A surface made of proline, cysteine and exposed backbone, flanked by acidic side chains, poses a double problem: a partner has to cover the weakly polar parts without stripping water from polar groups that it cannot hydrogen-bond. Diphthamide biosynthesis protein 3 presented such a site to a designed antibody Fv.

Target sequence: MTVFHDEVEIEDFEYDEETETYYFPCPCGDRFAITKEDLENGEEVATCPSCSLIVKVIYDKEQFMCGEVIEAPKTSENKLELAQS

Starting design: VH: EVKLVESEGGLVQPGSSMKFSCTASGFTFSDAMMAWVRQVPGKGLEWVANILYNGSRIDYLDSLKSRFIISRDNAKNILYLQMSSLKSEDTATYYCARVDLERPVYYWGQGTTLTVSS VL: DIVMTQSQKFMSTSVGDRVSVTCKASQNIRYFLAWYQQKPGQSPKALIYSATNRLSGVPDRFTGSGSGTDFTLTINNVQSEDLAYFCQQLYSVPYTFGGGTKLEIK

Residues are numbered sequentially along each chain, not by an antibody scheme. All structures and effects were computed, not measured, by comparing predicted interfaces. Each round altered the parent, the best design so far, and a variant took its place only by outranking it.

Round 1 introduced VH P104S, which ranked far lower. The proline, in CDR-H3, had rested against target P27, whereas the serine variant could not be placed reliably. Proline offers a nonpolar ring and restrains the backbone, and losing either property may have mattered.

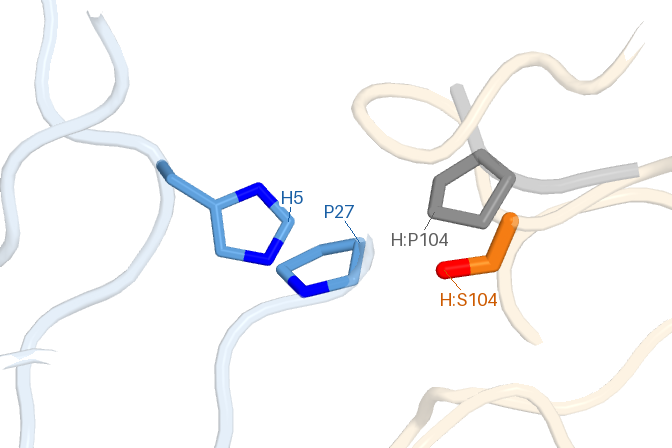
VH P104S, laid onto the parent's pose, is shown near target H5 and P27, with the old side chain gray, the new one orange and target residues blue. Dashes in these pictures mark polar contacts in a single prediction; the description keeps to bonds found in a majority of the models.

Round 2 tested the neighboring replacement VH V105S, and the ranking hardly moved. Neither valine nor serine made lasting contact with the target, which probably explains why the added polarity was tolerated.

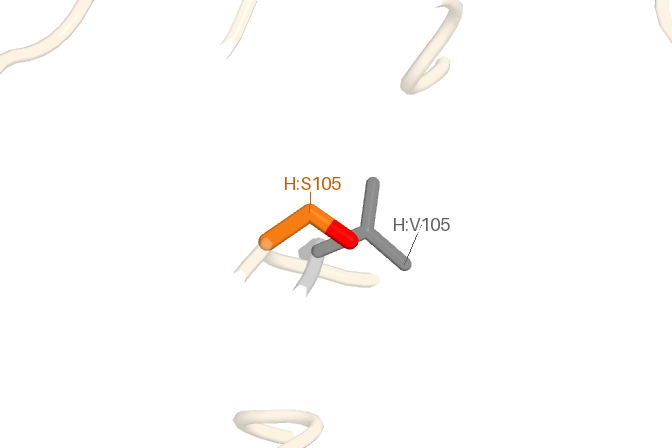
VH V105S is shown, with no target residue near enough to be drawn.

In round 3, VH M33F/VL L55F was predicted to bind worse. The methionine, in CDR-H1, had lain against target C28, while the CDR-L2 leucine had no persistent contact. The variant's docking was uncertain. A rigid ring might fit poorly where flexible methionine had served, but the two replacements were not tested separately.

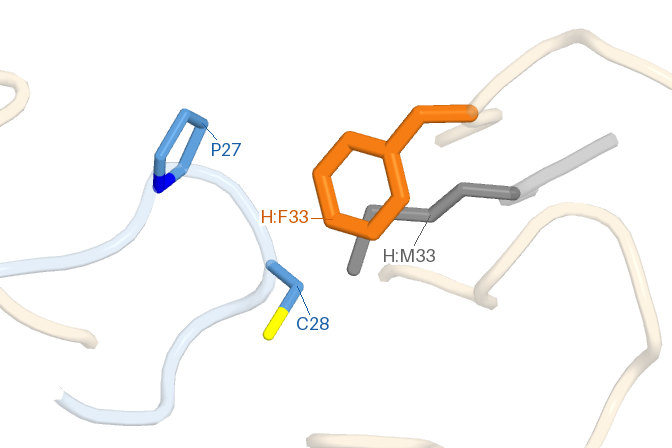
VH M33F is shown beside target P27 and C28.

VH Y53F, in round 4, ranked level with the parent. Phenylalanine met target C51 as tyrosine had, suggesting that the hydroxyl contributed little at this CDR-H2 position.

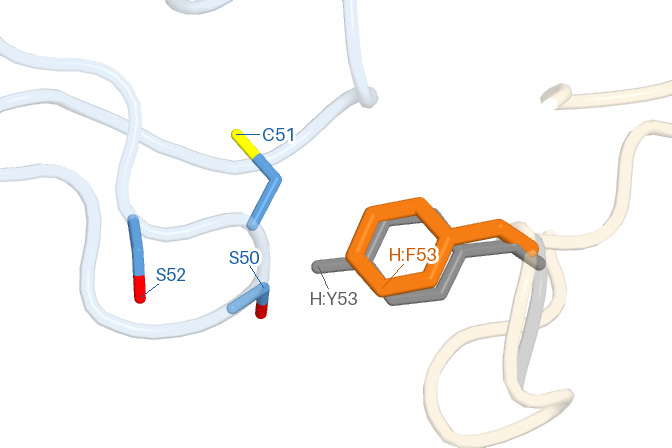
VH Y53F is shown with target S50, C51 and S52.

Round 5 brought VH R57G, which underperformed heavily in silico. This CDR-H2 arginine had formed a salt bridge with target D30, hydrogen-bonded to the G29 backbone and leaned on D30 and S50. Glycine can supply neither the reach nor the charged hydrogen-bond donor, and no dependable binding mode emerged.

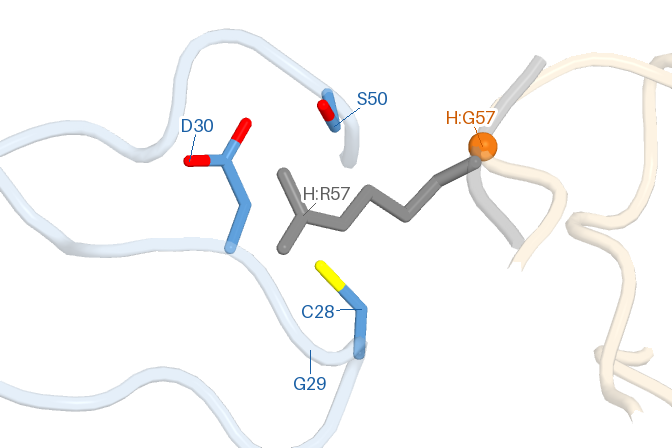
VH R57G is shown among target C28, G29, D30 and S50.

With VH L101P in round 6, the design ranked far worse. The CDR-H3 leucine had covered target P27 and C28, and the variant's position on the target was unresolved. Proline is also nonpolar, but it is shorter and constrains the loop, so shape probably counted as well as hydrophobicity.

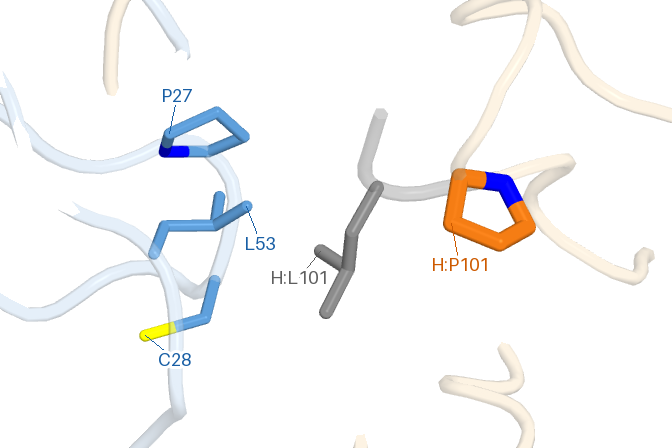
VH L101P, superposed on the parent's pose, is shown with target P27, C28 and L53.

Round 7 introduced VL Y95V, which ranked higher and became the parent. The CDR-L3 tyrosine had hydrogen-bonded to the backbone of target C26, P27 and G29, yet valine kept no regular contact. Elsewhere, VL F32 now reached target D6, and VL V93 settled against target G29. Removing the ring may have let the surfaces seat differently, an inference that would explain why giving up hydrogen bonds was affordable.

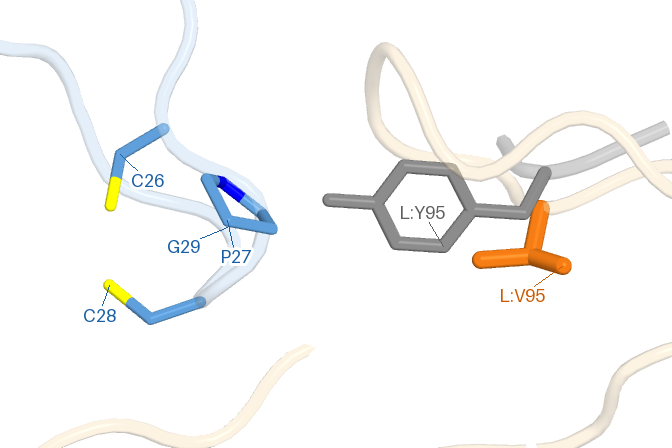
VL Y95V is shown next to target C26, P27, C28 and G29.

In round 8, VH Y53H left the ranking essentially unchanged. In the new parent, the tyrosine touched target C51 and hydrogen-bonded to the S52 backbone. Histidine retained neither interaction, so both seemed dispensable.

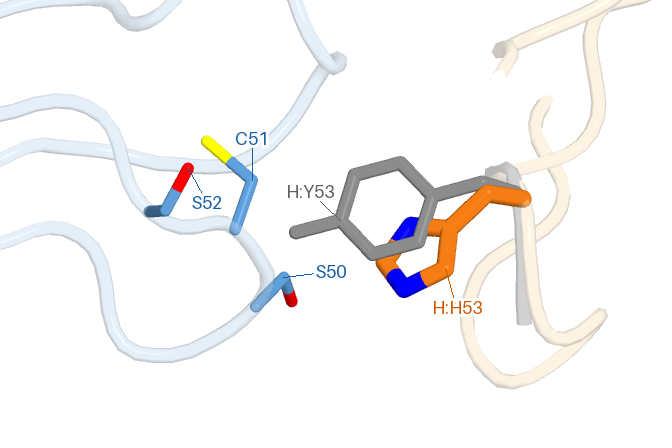
VH Y53H is shown alongside target S50, C51 and S52.

VL F32H, in round 9, was predicted to bind better and was carried forward. Histidine preserved the packing of this CDR-L1 position against target H5 and D6 and added a hydrogen bond to D6. A flat ring able to donate to a carboxylate plausibly suited this polar patch better than phenylalanine. Other contacts shifted too: VH Y53 hydrogen-bonded to the target S50 backbone, VH L101 reached target L53 and VL R30 packed against target D6, while VH L52 left target C51.

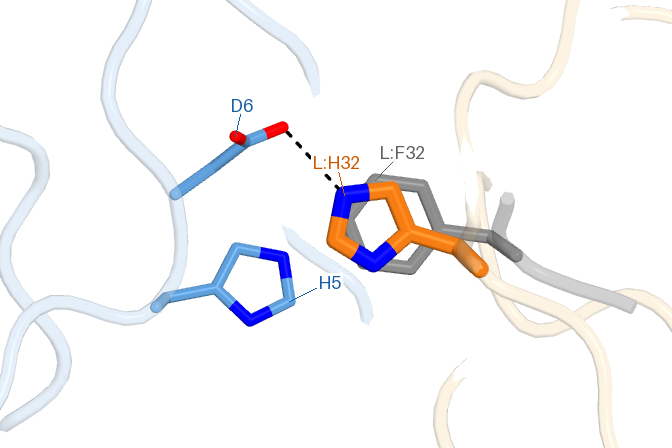
VL F32H is shown facing target H5 and D6.

Round 10 tested VH E102D, which ranked much lower. The CDR-H3 glutamate had made no sustained contact, whereas aspartate touched target H5 and hydrogen-bonded to it. However, VH R57 lost its salt bridge to target D30 and its contact with S50. The shorter side chain may have gained a local bond at the expense of the overall fit.

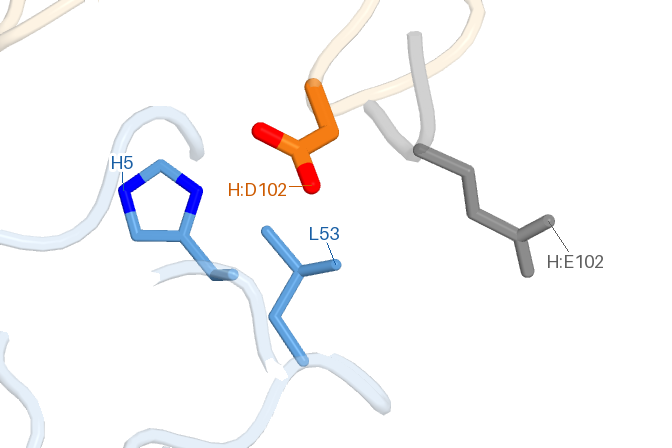
VH E102D is shown with target H5 and L53.

In round 11, VL S92E/V95L outperformed the parent in silico and succeeded it. Glutamate lay against target P25 as serine had, and leucine just grazed target P27, where valine had made no stable contact. Both longer side chains could have filled space along CDR-L3, but such small contact changes did not clearly explain the gain, and neither replacement could be credited alone.

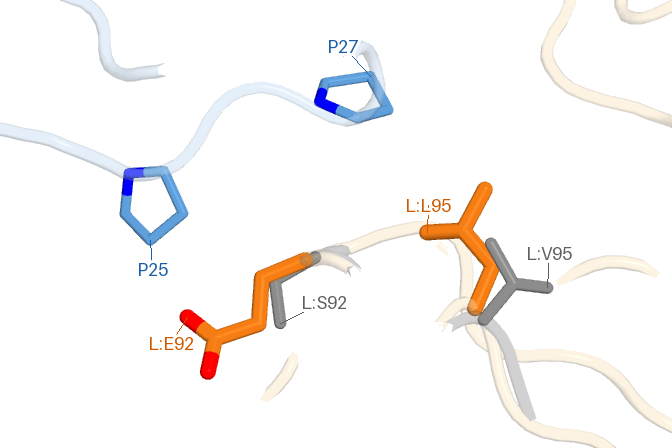
VL S92E/V95L is shown near target P25 and P27.

Round 12 brought VH L101Y, which ranked worse. By then the leucine was nestled among target P27, C28, C51 and L53. Tyrosine kept only L53, and VH Y53 also lost touch with target C51. Together with the proline result, this suggested that the patch suited a branched aliphatic side chain better than either ring.

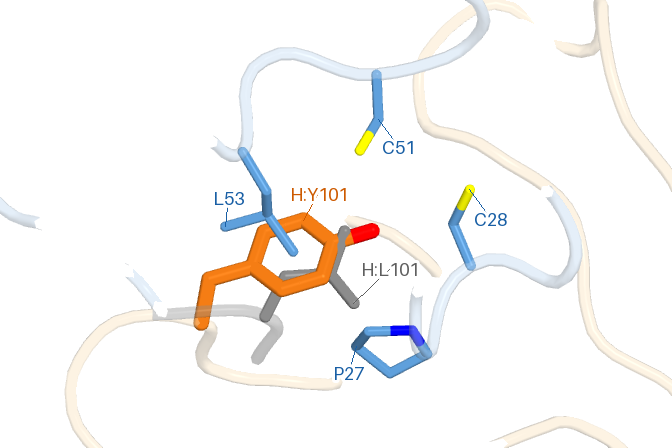
VH L101Y is shown amid target P27, C28, C51 and L53.

VH N50H, in round 13, ranked about the same as the parent. The CDR-H2 asparagine had only brushed target P27, while histidine pressed against C28 and hydrogen-bonded to its backbone. The contacts did not explain the lack of benefit, although the cost of desolvating polar groups can offset a new bond.

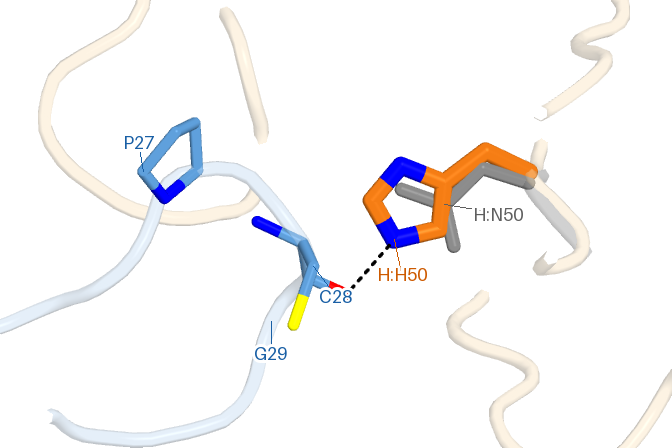
VH N50H is shown by target P27, C28 and G29.

In round 14, VL Y31R made no appreciable difference to predicted binding. The CDR-L1 tyrosine had packed against target D6 and hydrogen-bonded to both D6 and the H5 backbone, but arginine scarcely reached D6. Either those bonds were worth little, or positive charge near an acidic surface compensated for them.

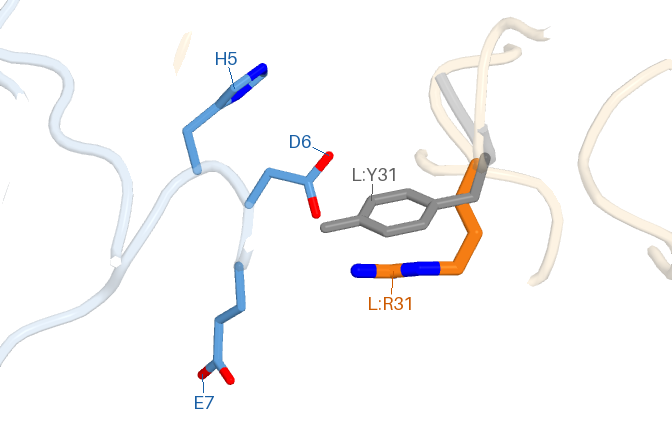
VL Y31R is shown near target H5, D6 and E7.

Round 15 tried VH Y53I, and the design held its rank. Isoleucine gave up the contact with target C51, while neighboring VH L52 picked up target C28. As with phenylalanine and histidine, the identity of this side chain appeared to matter little.

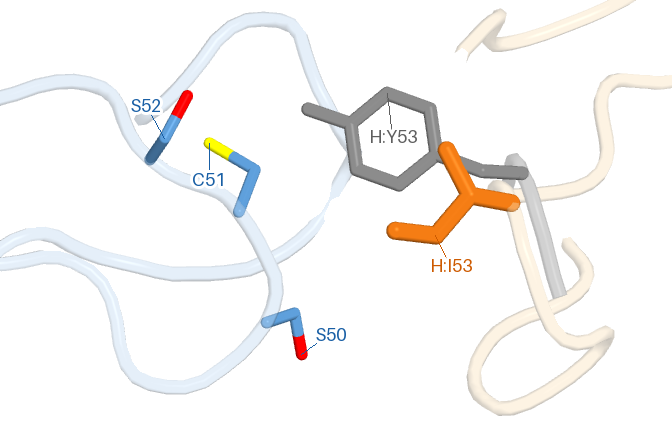
VH Y53I is shown with target S50, C51 and S52.

VH L52Y/R57Y, in round 16, was predicted to bind far worse. The leucine had touched target S50, and the arginine had run along target C28, G29 and D30, hydrogen-bonding to the G29 backbone. The variant yielded no trustworthy docking. Losing arginine was a plausible cause given round 5, but crowding by the tyrosine at VH 52 could not be excluded.

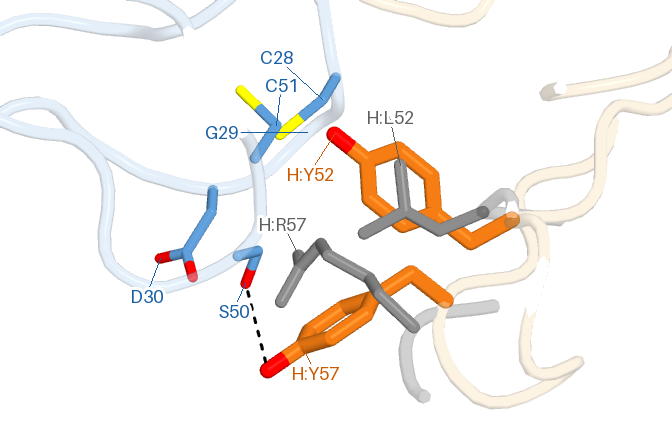
VH L52Y/R57Y is shown with target C28, G29, D30, S50 and C51.

Round 17 introduced VH L52I, which ranked on a par with the parent. Isoleucine kept the contact with target S50 and added C28, while VH Y53 lost target C51. The exchange between similarly sized nonpolar residues seemed merely to redistribute the packing.

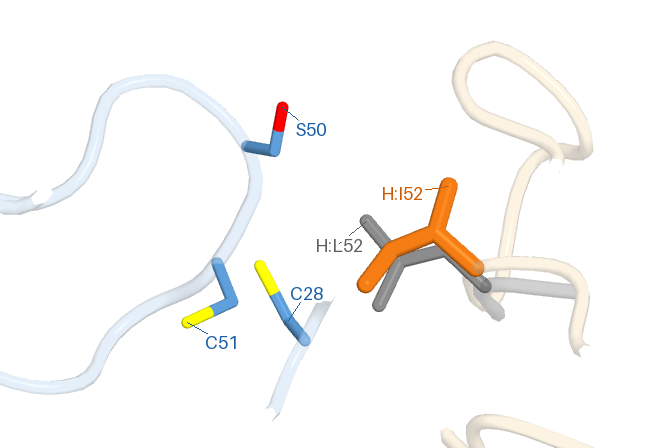
VH L52I is shown beside target C28, S50 and C51.

The best design overall came from round 11 and carried VL F32H/S92E/Y95L, with VH unchanged. It ranked far higher than the starting design, and its interface was predicted with confidence.

Final design: VH: EVKLVESEGGLVQPGSSMKFSCTASGFTFSDAMMAWVRQVPGKGLEWVANILYNGSRIDYLDSLKSRFIISRDNAKNILYLQMSSLKSEDTATYYCARVDLERPVYYWGQGTTLTVSS VL: DIVMTQSQKFMSTSVGDRVSVTCKASQNIRYHLAWYQQKPGQSPKALIYSATNRLSGVPDRFTGSGSGTDFTLTINNVQSEDLAYFCQQLYEVPLTFGGGTKLEIK

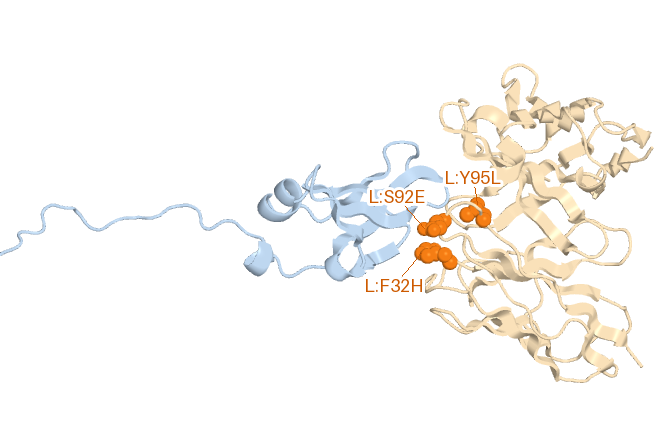
The whole final complex is shown with the target pale blue, the binder pale orange and the side chains that differ from the start as orange spheres.

The predictions favored a closely fitted nonpolar center with hydrogen-bond donors on its flanks. At the center, leucine at VH 101 covered target P27, C28, C51 and L53, with VH M33 against C28. On one flank, arginine at VH 57 engaged the target G29 backbone and D30, although its salt bridge was absent from the final model. On the other, histidine was preferred to phenylalanine at VL 32 beside target D6. VL R30 paired with target D6 and D12, and VL Y91 lay against target F24 and P25, but neither was varied.

In CDR-L3, the models favored an aliphatic residue over tyrosine at VL 95, best of all leucine together with glutamate at VL 92. VH 50, 53 and 105 and VL 31 tolerated the alternatives tried, and VH 52 accepted either leucine or isoleucine. The predictions argued against removing VH R57, putting proline or tyrosine at VH 101, exchanging VH P104 for serine or shortening VH E102, and against the paired aromatic replacements tested. An added hydrogen bond was by itself an unreliable guide to better predicted binding.